Engineer: The target is a Paenibacillus STAS/SEC14 domain-containing protein: MIAETKMYPEFNTIFISLHGFAELAETVKEVEIFEASMPTLPIHEMSLIIDCNDMAPFKPEILPVLERCYVLYNGFKHAVLVNPKKVVAKSQLQRVAPSAGFKGHFVDTVEEAWAIVKS

The starting nanobody, numbered sequentially, is: QLQLVESGGGLVQAGGSLRLSCTASGFADVMGWFRQGPGKEREFVASIFWSSGSTNYADSVKGRFTISRDNAKNTLYLQMNSLKSEDTAVYYCAALLLNTTSPNSFGALRLYWGKGTRVTVSS

A model of the two together, with the target as the first chain:
Amino acid sequence: MIAETKMYPEFNTIFISLHGFAELAETVKEVEIFEASMPTLPIHEMSLIIDCNDMAPFKPEILPVLERCYVLYNGFKHAVLVNPKKVVAKSQLQRVAPSAGFKGHFVDTVEEAWAIVKS
Amino acid sequence: QLQLVESGGGLVQAGGSLRLSCTASGFADVMGWFRQGPGKEREFVASIFWSSGSTNYADSVKGRFTISRDNAKNTLYLQMNSLKSEDTAVYYCAALLLNTTSPNSFGALRLYWGKGTRVTVSS
Repeated sequence: MIAETKMYPEFNTIFISLHGFAELAETVKEVEIFEASMPTLPIHEMSLIIDCNDMAPFKPEILPVLERCYVLYNGFKHAVLVNPKKVVAKSQLQRVAPSAGFKGHFVDTVEEAWAIVKS
Repeated sequence: QLQLVESGGGLVQAGGSLRLSCTASGFADVMGWFRQGPGKEREFVASIFWSSGSTNYADSVKGRFTISRDNAKNTLYLQMNSLKSEDTAVYYCAALLLNTTSPNSFGALRLYWGKGTRVTVSS
């Protein structure tokens, strides 16, 4: 998996692009770094956009880690995920969100994500 | 690899003051301080956005601690006033990169730690 992160100070927003196939060990490491980093940020005043457009479908072993991610994303003022293009990946991502109590948004385009952040 | 070197720890009496420093070998978007007291989990103390100077503090230190930076020296400071025994801990400098391109990276964020400096507050 390839991840790219950019901070947009003008919108108080972290933008993360995710590409390719999620491996369990790598995904757990990324979540641990994310968890350790969040206290350094005033996340309740910040927005998070995660662009999942280029993500591949997950192995079932990833789904519990994804639930953990949704809990973390709930700390942000706005949390917005851009749906994967691939139908299976989109279904997996959205299916886990209710059981994890995700309070953010799913959108189909980056433009829609920014519209929510800038509202 | 970003290297972080803390200094300024020591023994101080309750009500006293101490200033910690952390020199970084390169740029970070956010720098901050964490601490770990005896038998406790590491906890957030304070952070600063390097470019803007915007700060964030844990409730337990608000009004007593001040985080600051010196861009020319690439150095982070923590001014600790009105110290309490509860402030006894190893203090760690931390640096967070929020603008990353990592074609072979395992993380969307990059977080680096110093080795820590010990602060002991005696009553």

Where do they meet?

Analyst: The binder's long CDR3 loop runs along target strand residues E4 to M7 and reaches a helical face, while its framework covers target P39 to P42. The structures are modeled, so every effect on binding is a prediction, not a measurement.

Engineer: Binder F49 touches target L41, P42 and M46, and binder L96 touches target S37 and L41. What about F49L with L96K?

Analyst: The pair is predicted to be very harmful. No reliable pose emerges. Shrinking one hydrophobic side chain or burying a charge could be responsible.

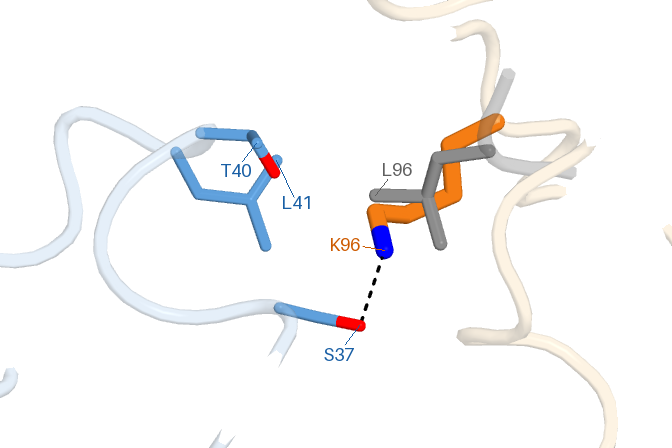
L96K near target S37, T40 and L41, with the old side chain gray, the new orange and the target blue. In every panel, a dashed line is a polar contact in that particular model; a bond that most other predictions lack is treated as absent in the text.

Engineer: Binder N99 touches target K6 and hydrogen-bonds to M7's backbone. What does N99Y do?

Analyst: Computed binding goes down sharply. Tyrosine finds no lasting contact, the pose shifts, and binder L98 loses its backbone bonds to the strand. Asparagine probably helps align the loop.

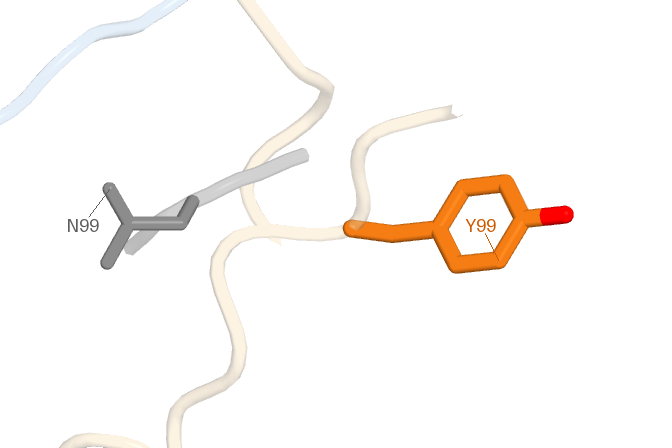
N99Y, with the old binder laid onto the new pose.

Engineer: And V30I, where valine grazes target T40 and L41?

Analyst: That candidate is expected to be a much weaker binder. Isoleucine packs against target L41, but the loop loses a backbone bond to target M7 and contact with I16 and E26. The added bulk may unseat it.

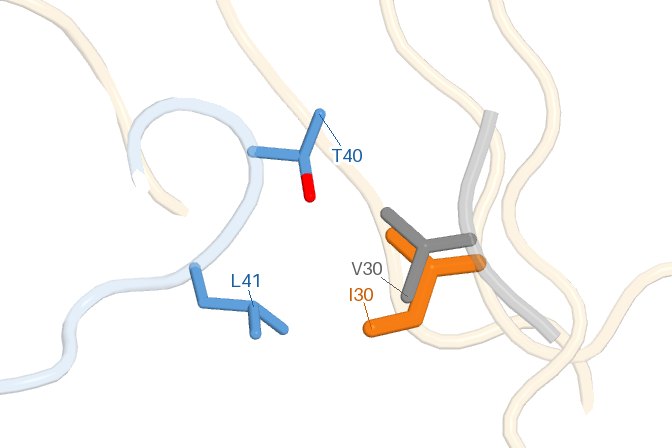
V30I beside target T40 and L41.

Engineer: What about N99D with G107F? The asparagine bonds to target M7, and the glycine brushes target A3 and E30.

Analyst: By the model, it is far less likely to bind. With no dependable pose, the cause is unclear: the new charge, the new ring, or both.

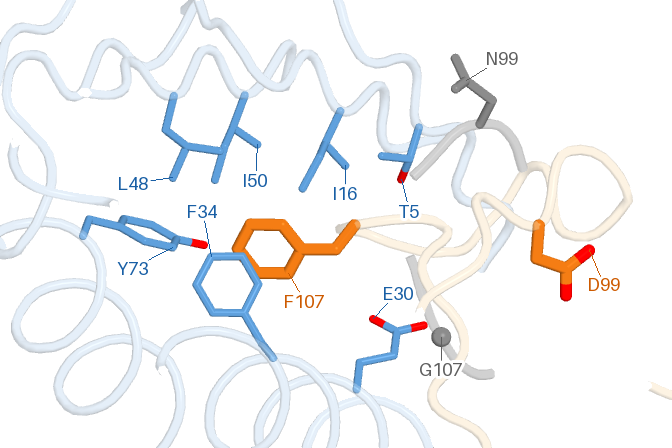
G107F and N99D laid onto the earlier pose, near target T5, I16, E30 and F34.

Engineer: Binder L98 pairs backbones with target K6 and M7 and rests against M7. How does L98V fare?

Analyst: Computed binding goes down. Valine still touches target M7, but the backbone bonds disappear. Its shorter side chain may seat the loop less well.

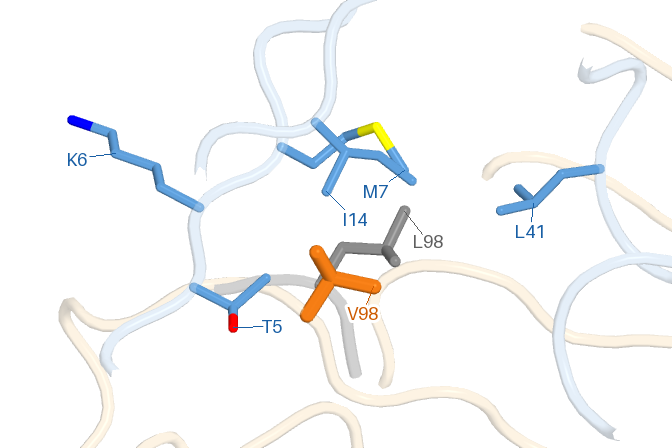
L98V among target T5, K6, M7, I14 and L41.

Engineer: Binder F106 lies against target E26. What about F106N?

Analyst: It is predicted to be helpful, and this candidate becomes the template. Asparagine only grazes target I33, so new contacts don't explain the gain. A polar residue may suit these acidic surroundings better than a hydrophobic ring.

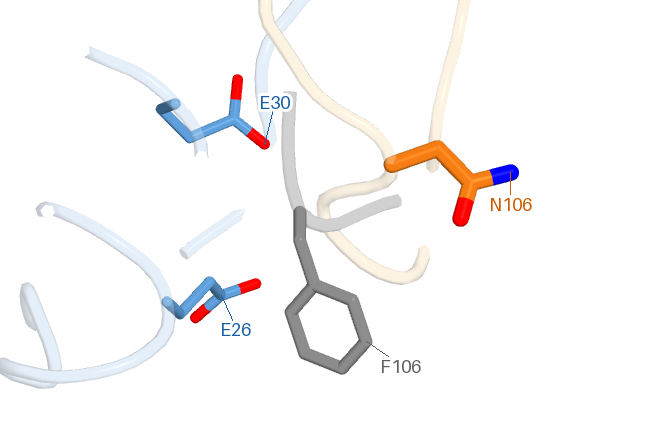
F106N near target E26 and E30.

Engineer: Binder A108 bonds through its backbone to target T5. And A108G?

Analyst: It is predicted to be harmless but no better, so the template stays. Glycine only skims target A3, T5 and E30, while binder L109 gains contact with T5, perhaps offsetting the lost bond.

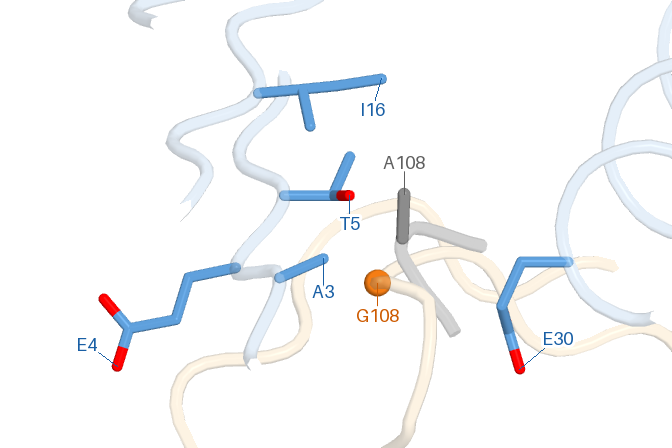
A108G near target A3, T5, I16 and E30.

Engineer: In this template, L98 has its strand bonds and touches target M7 and L41. What does L98Y do?

Analyst: A much weaker binder is expected. Tyrosine touches target T5, M7, I14 and L41, but the backbone bonds are gone. Broader packing apparently cannot replace strand pairing.

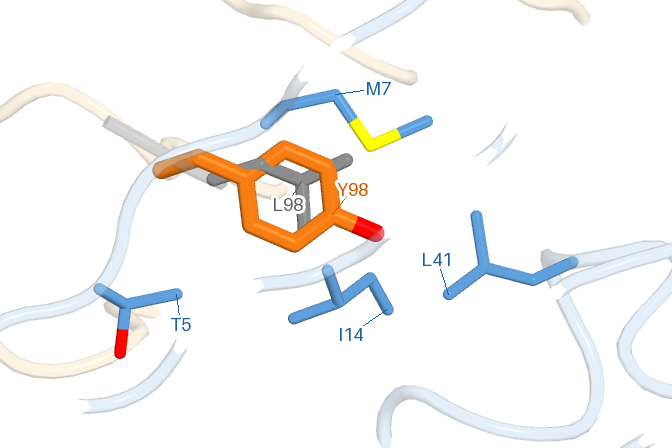
L98Y among target T5, M7, I14 and L41.

Engineer: Binder S47 touches target T40 and bonds to its backbone, while binder G107 grazes target A3. What about S47M with G107D?

Analyst: Computed binding goes down steeply, with no trustworthy pose. Methionine lacks serine's hydroxyl, which may matter, but the aspartate could contribute too.

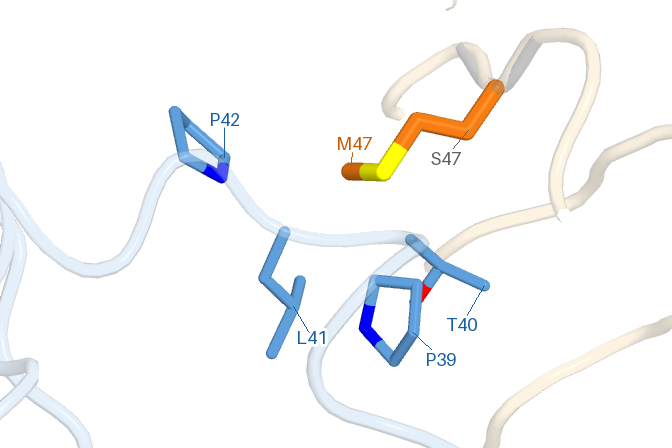
S47M laid onto the earlier pose, beside target P39 to P42.

Engineer: And G107Y with R110G? That glycine hardly reaches target A3, and the arginine has no regular partner.

Analyst: This candidate is expected to be a stronger binder and becomes the template. Tyrosine lies against target K29, E30 and I33, while binder G110 makes no stable contact. The ring plausibly covers the helix's nonpolar carbons, though glycine could also help the loop bend.

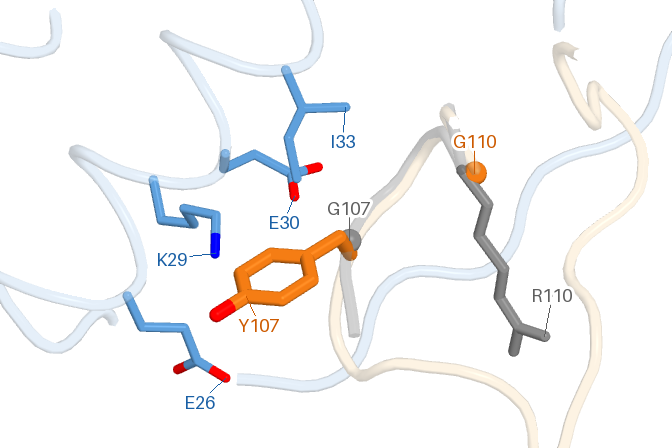
G107Y and R110G, with target E26, K29, E30 and I33.

Engineer: With binder Y107 on those three helix residues, what does Y107K do?

Analyst: It is predicted to be harmful. Lysine keeps only target E30, and binder N56 loses target P42. Covering the helix seems worth more than offering an opposite charge.

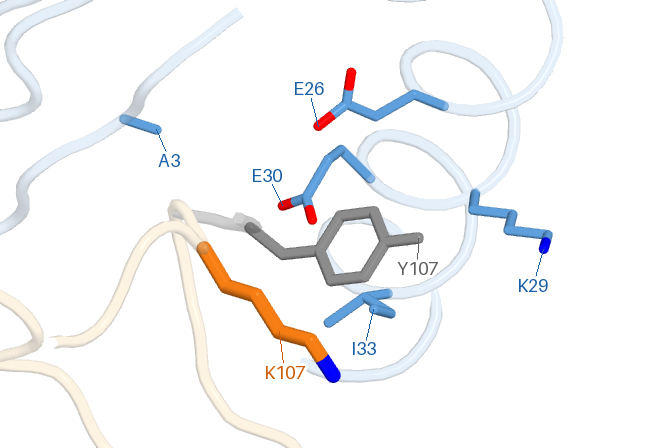
Y107K near target E26, K29, E30 and I33.

Engineer: Binder L98 now bonds to target M7 and touches M7 and L41, while binder T101 brushes target E4 and T5. What about L98Y with T101N?

Analyst: It is much less likely to bind, by the model. Tyrosine touches target T5 and M7, the new asparagine has no lasting partner, and binder positions 98 and 99 lose their bonds to M7. The result for L98Y alone suggests tyrosine is enough to explain this.

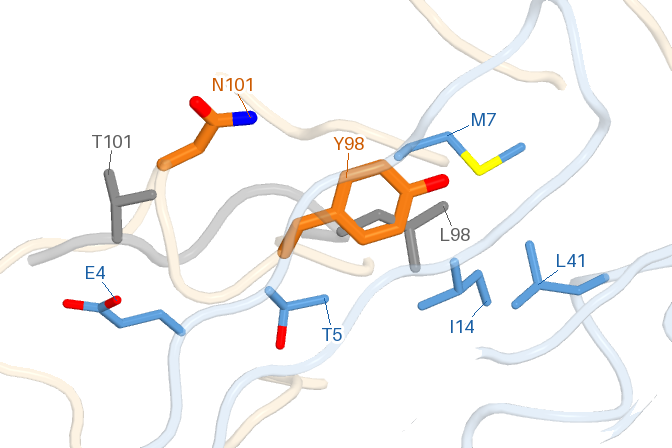
L98Y and T101N near target E4, T5, M7, I14 and L41.

Engineer: Binder N56 rests on target P42. What if N56F accompanies L98W, which replaces that same strand-bonded leucine?

Analyst: Together they are predicted to be very harmful, and the pose is uncertain. Tryptophan may disrupt pairing as tyrosine does, but its effect isn't isolated.

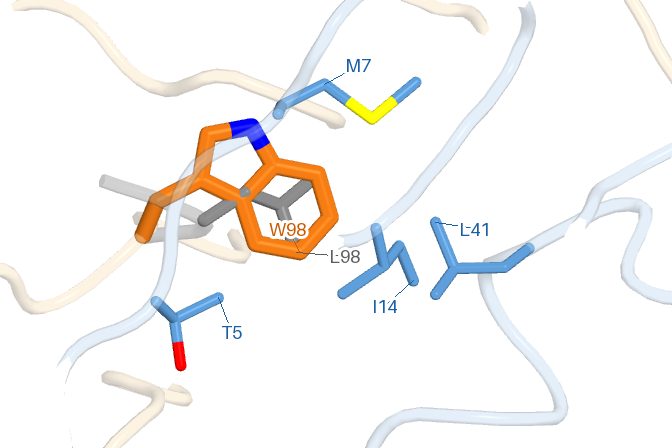
L98W among target T5, M7, I14 and L41.

Engineer: And N56R alone, at that contact with target P42?

Analyst: Computed binding is about level, so the template keeps asparagine. Arginine bonds to target P39's backbone and touches L41 and P42. The cost of ordering a long, charged side chain may cancel those gains.

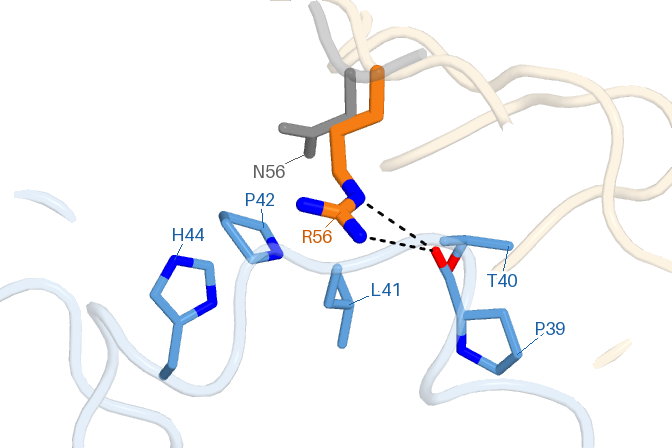
N56R beside target P39 to P42 and H44.

Engineer: Binder S47 bonds to target T40, and binder L109 touches target F34. What about S47P with L109F?

Analyst: The candidate is expected to be a far weaker binder. Phenylalanine reaches target T5, I14, I16, F34, S37 and M38. However, proline touches T40 without bonding, and binder A108 loses its bond to target E30. The lost bonds may outweigh the packing, and either edit could be responsible.

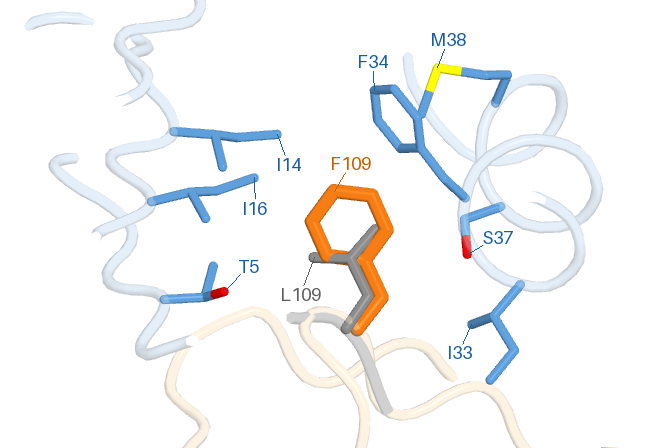
L109F among target T5, I14, I16, F34, S37 and M38.

Engineer: Binder N106 skims target M1, E26 and E30. What about N106F with L109I, at the contact with target F34?

Analyst: Computed binding goes down a long way. Phenylalanine reaches target L18, A22, T27 and F58, and isoleucine touches target I33 and F34. Binder L98, T100 and Y107 each lose an interaction, suggesting the loop is pulled out of place.

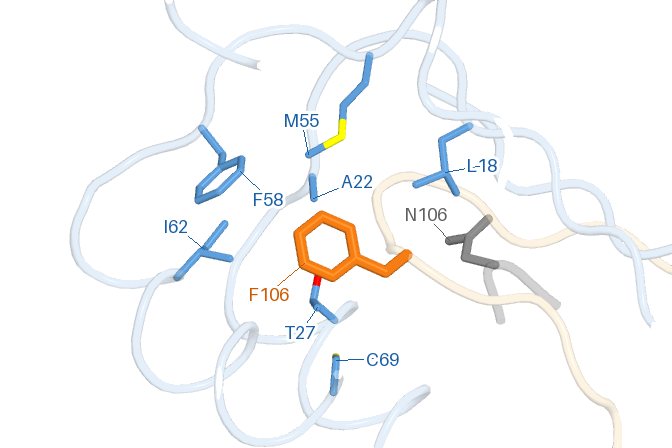
N106F near target L18, A22, T27 and F58, with the old binder laid onto the new pose.

Engineer: Binder L111 sits against target A36. How does L111M fare?

Analyst: The model makes it less likely to bind. Methionine touches target S37 instead, and the loop trades a bond to target T5 for bonds to A3. Branched leucine may fit this spot better.

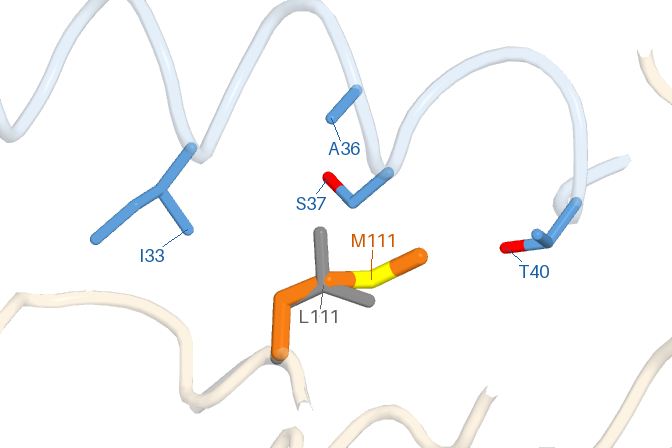
L111M near target I33, A36, S37 and T40.

Engineer: And S47R, replacing the serine that touches and bonds to target T40?

Analyst: It is predicted to be strongly harmful. Arginine bonds to the backbones of target P39 and T40 and touches T40 to P42, but binder F44 loses P39 and T40. The long side chain probably crowds out its neighbor.

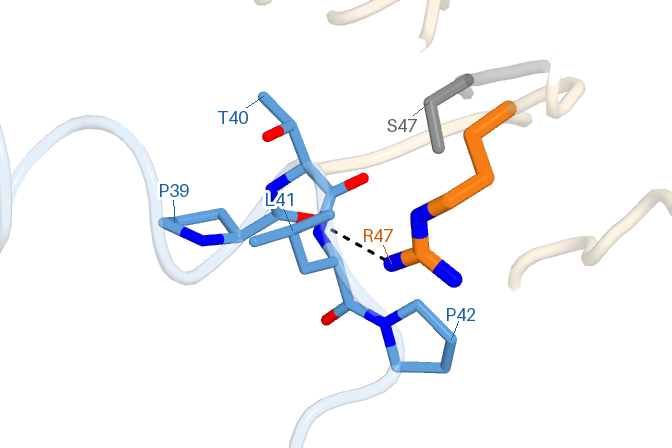
S47R beside target P39 to P42.

Engineer: Which design comes out best?

Analyst: The template carrying F106N, G107Y and R110G, expected to be a much stronger binder than the start: QLQLVESGGGLVQAGGSLRLSCTASGFADVMGWFRQGPGKEREFVASIFWSSGSTNYADSVKGRFTISRDNAKNTLYLQMNSLKSEDTAVYYCAALLLNTTSPNSNYALGLYWGKGTRVTVSS

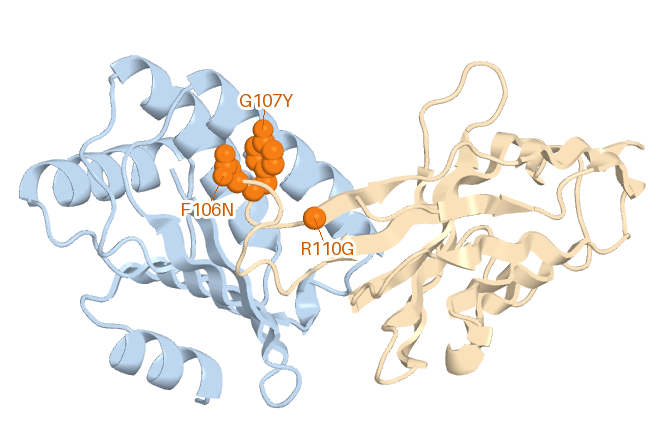
The final complex, target pale blue and binder pale orange, with changed side chains as orange spheres.

Engineer: What does this target want from a binder?

Analyst: The predictions favor hydrogen bonds from binder L98, N99 and T100 to the target strand at T5 and M7, with leucine at 98 and asparagine at 99. Around target P39 to P42, they favor a small, hydrogen-bonding serine at binder 47, amid hydrophobic packing from binder F34, F44, F49 and L96. Along the helix, they favor polar N106 on the binder, aromatic Y107 accompanied by G110, and leucines at 109 and 111. Binder positions 56 and 108 tolerate arginine and glycine, respectively.

They disfavor aromatics at binder 98 and 99, valine at 98, lysine at 107, and extra bulk at 30 or 47. Added contacts tend not to improve predicted binding when they cost strand bonds or displace a neighbor.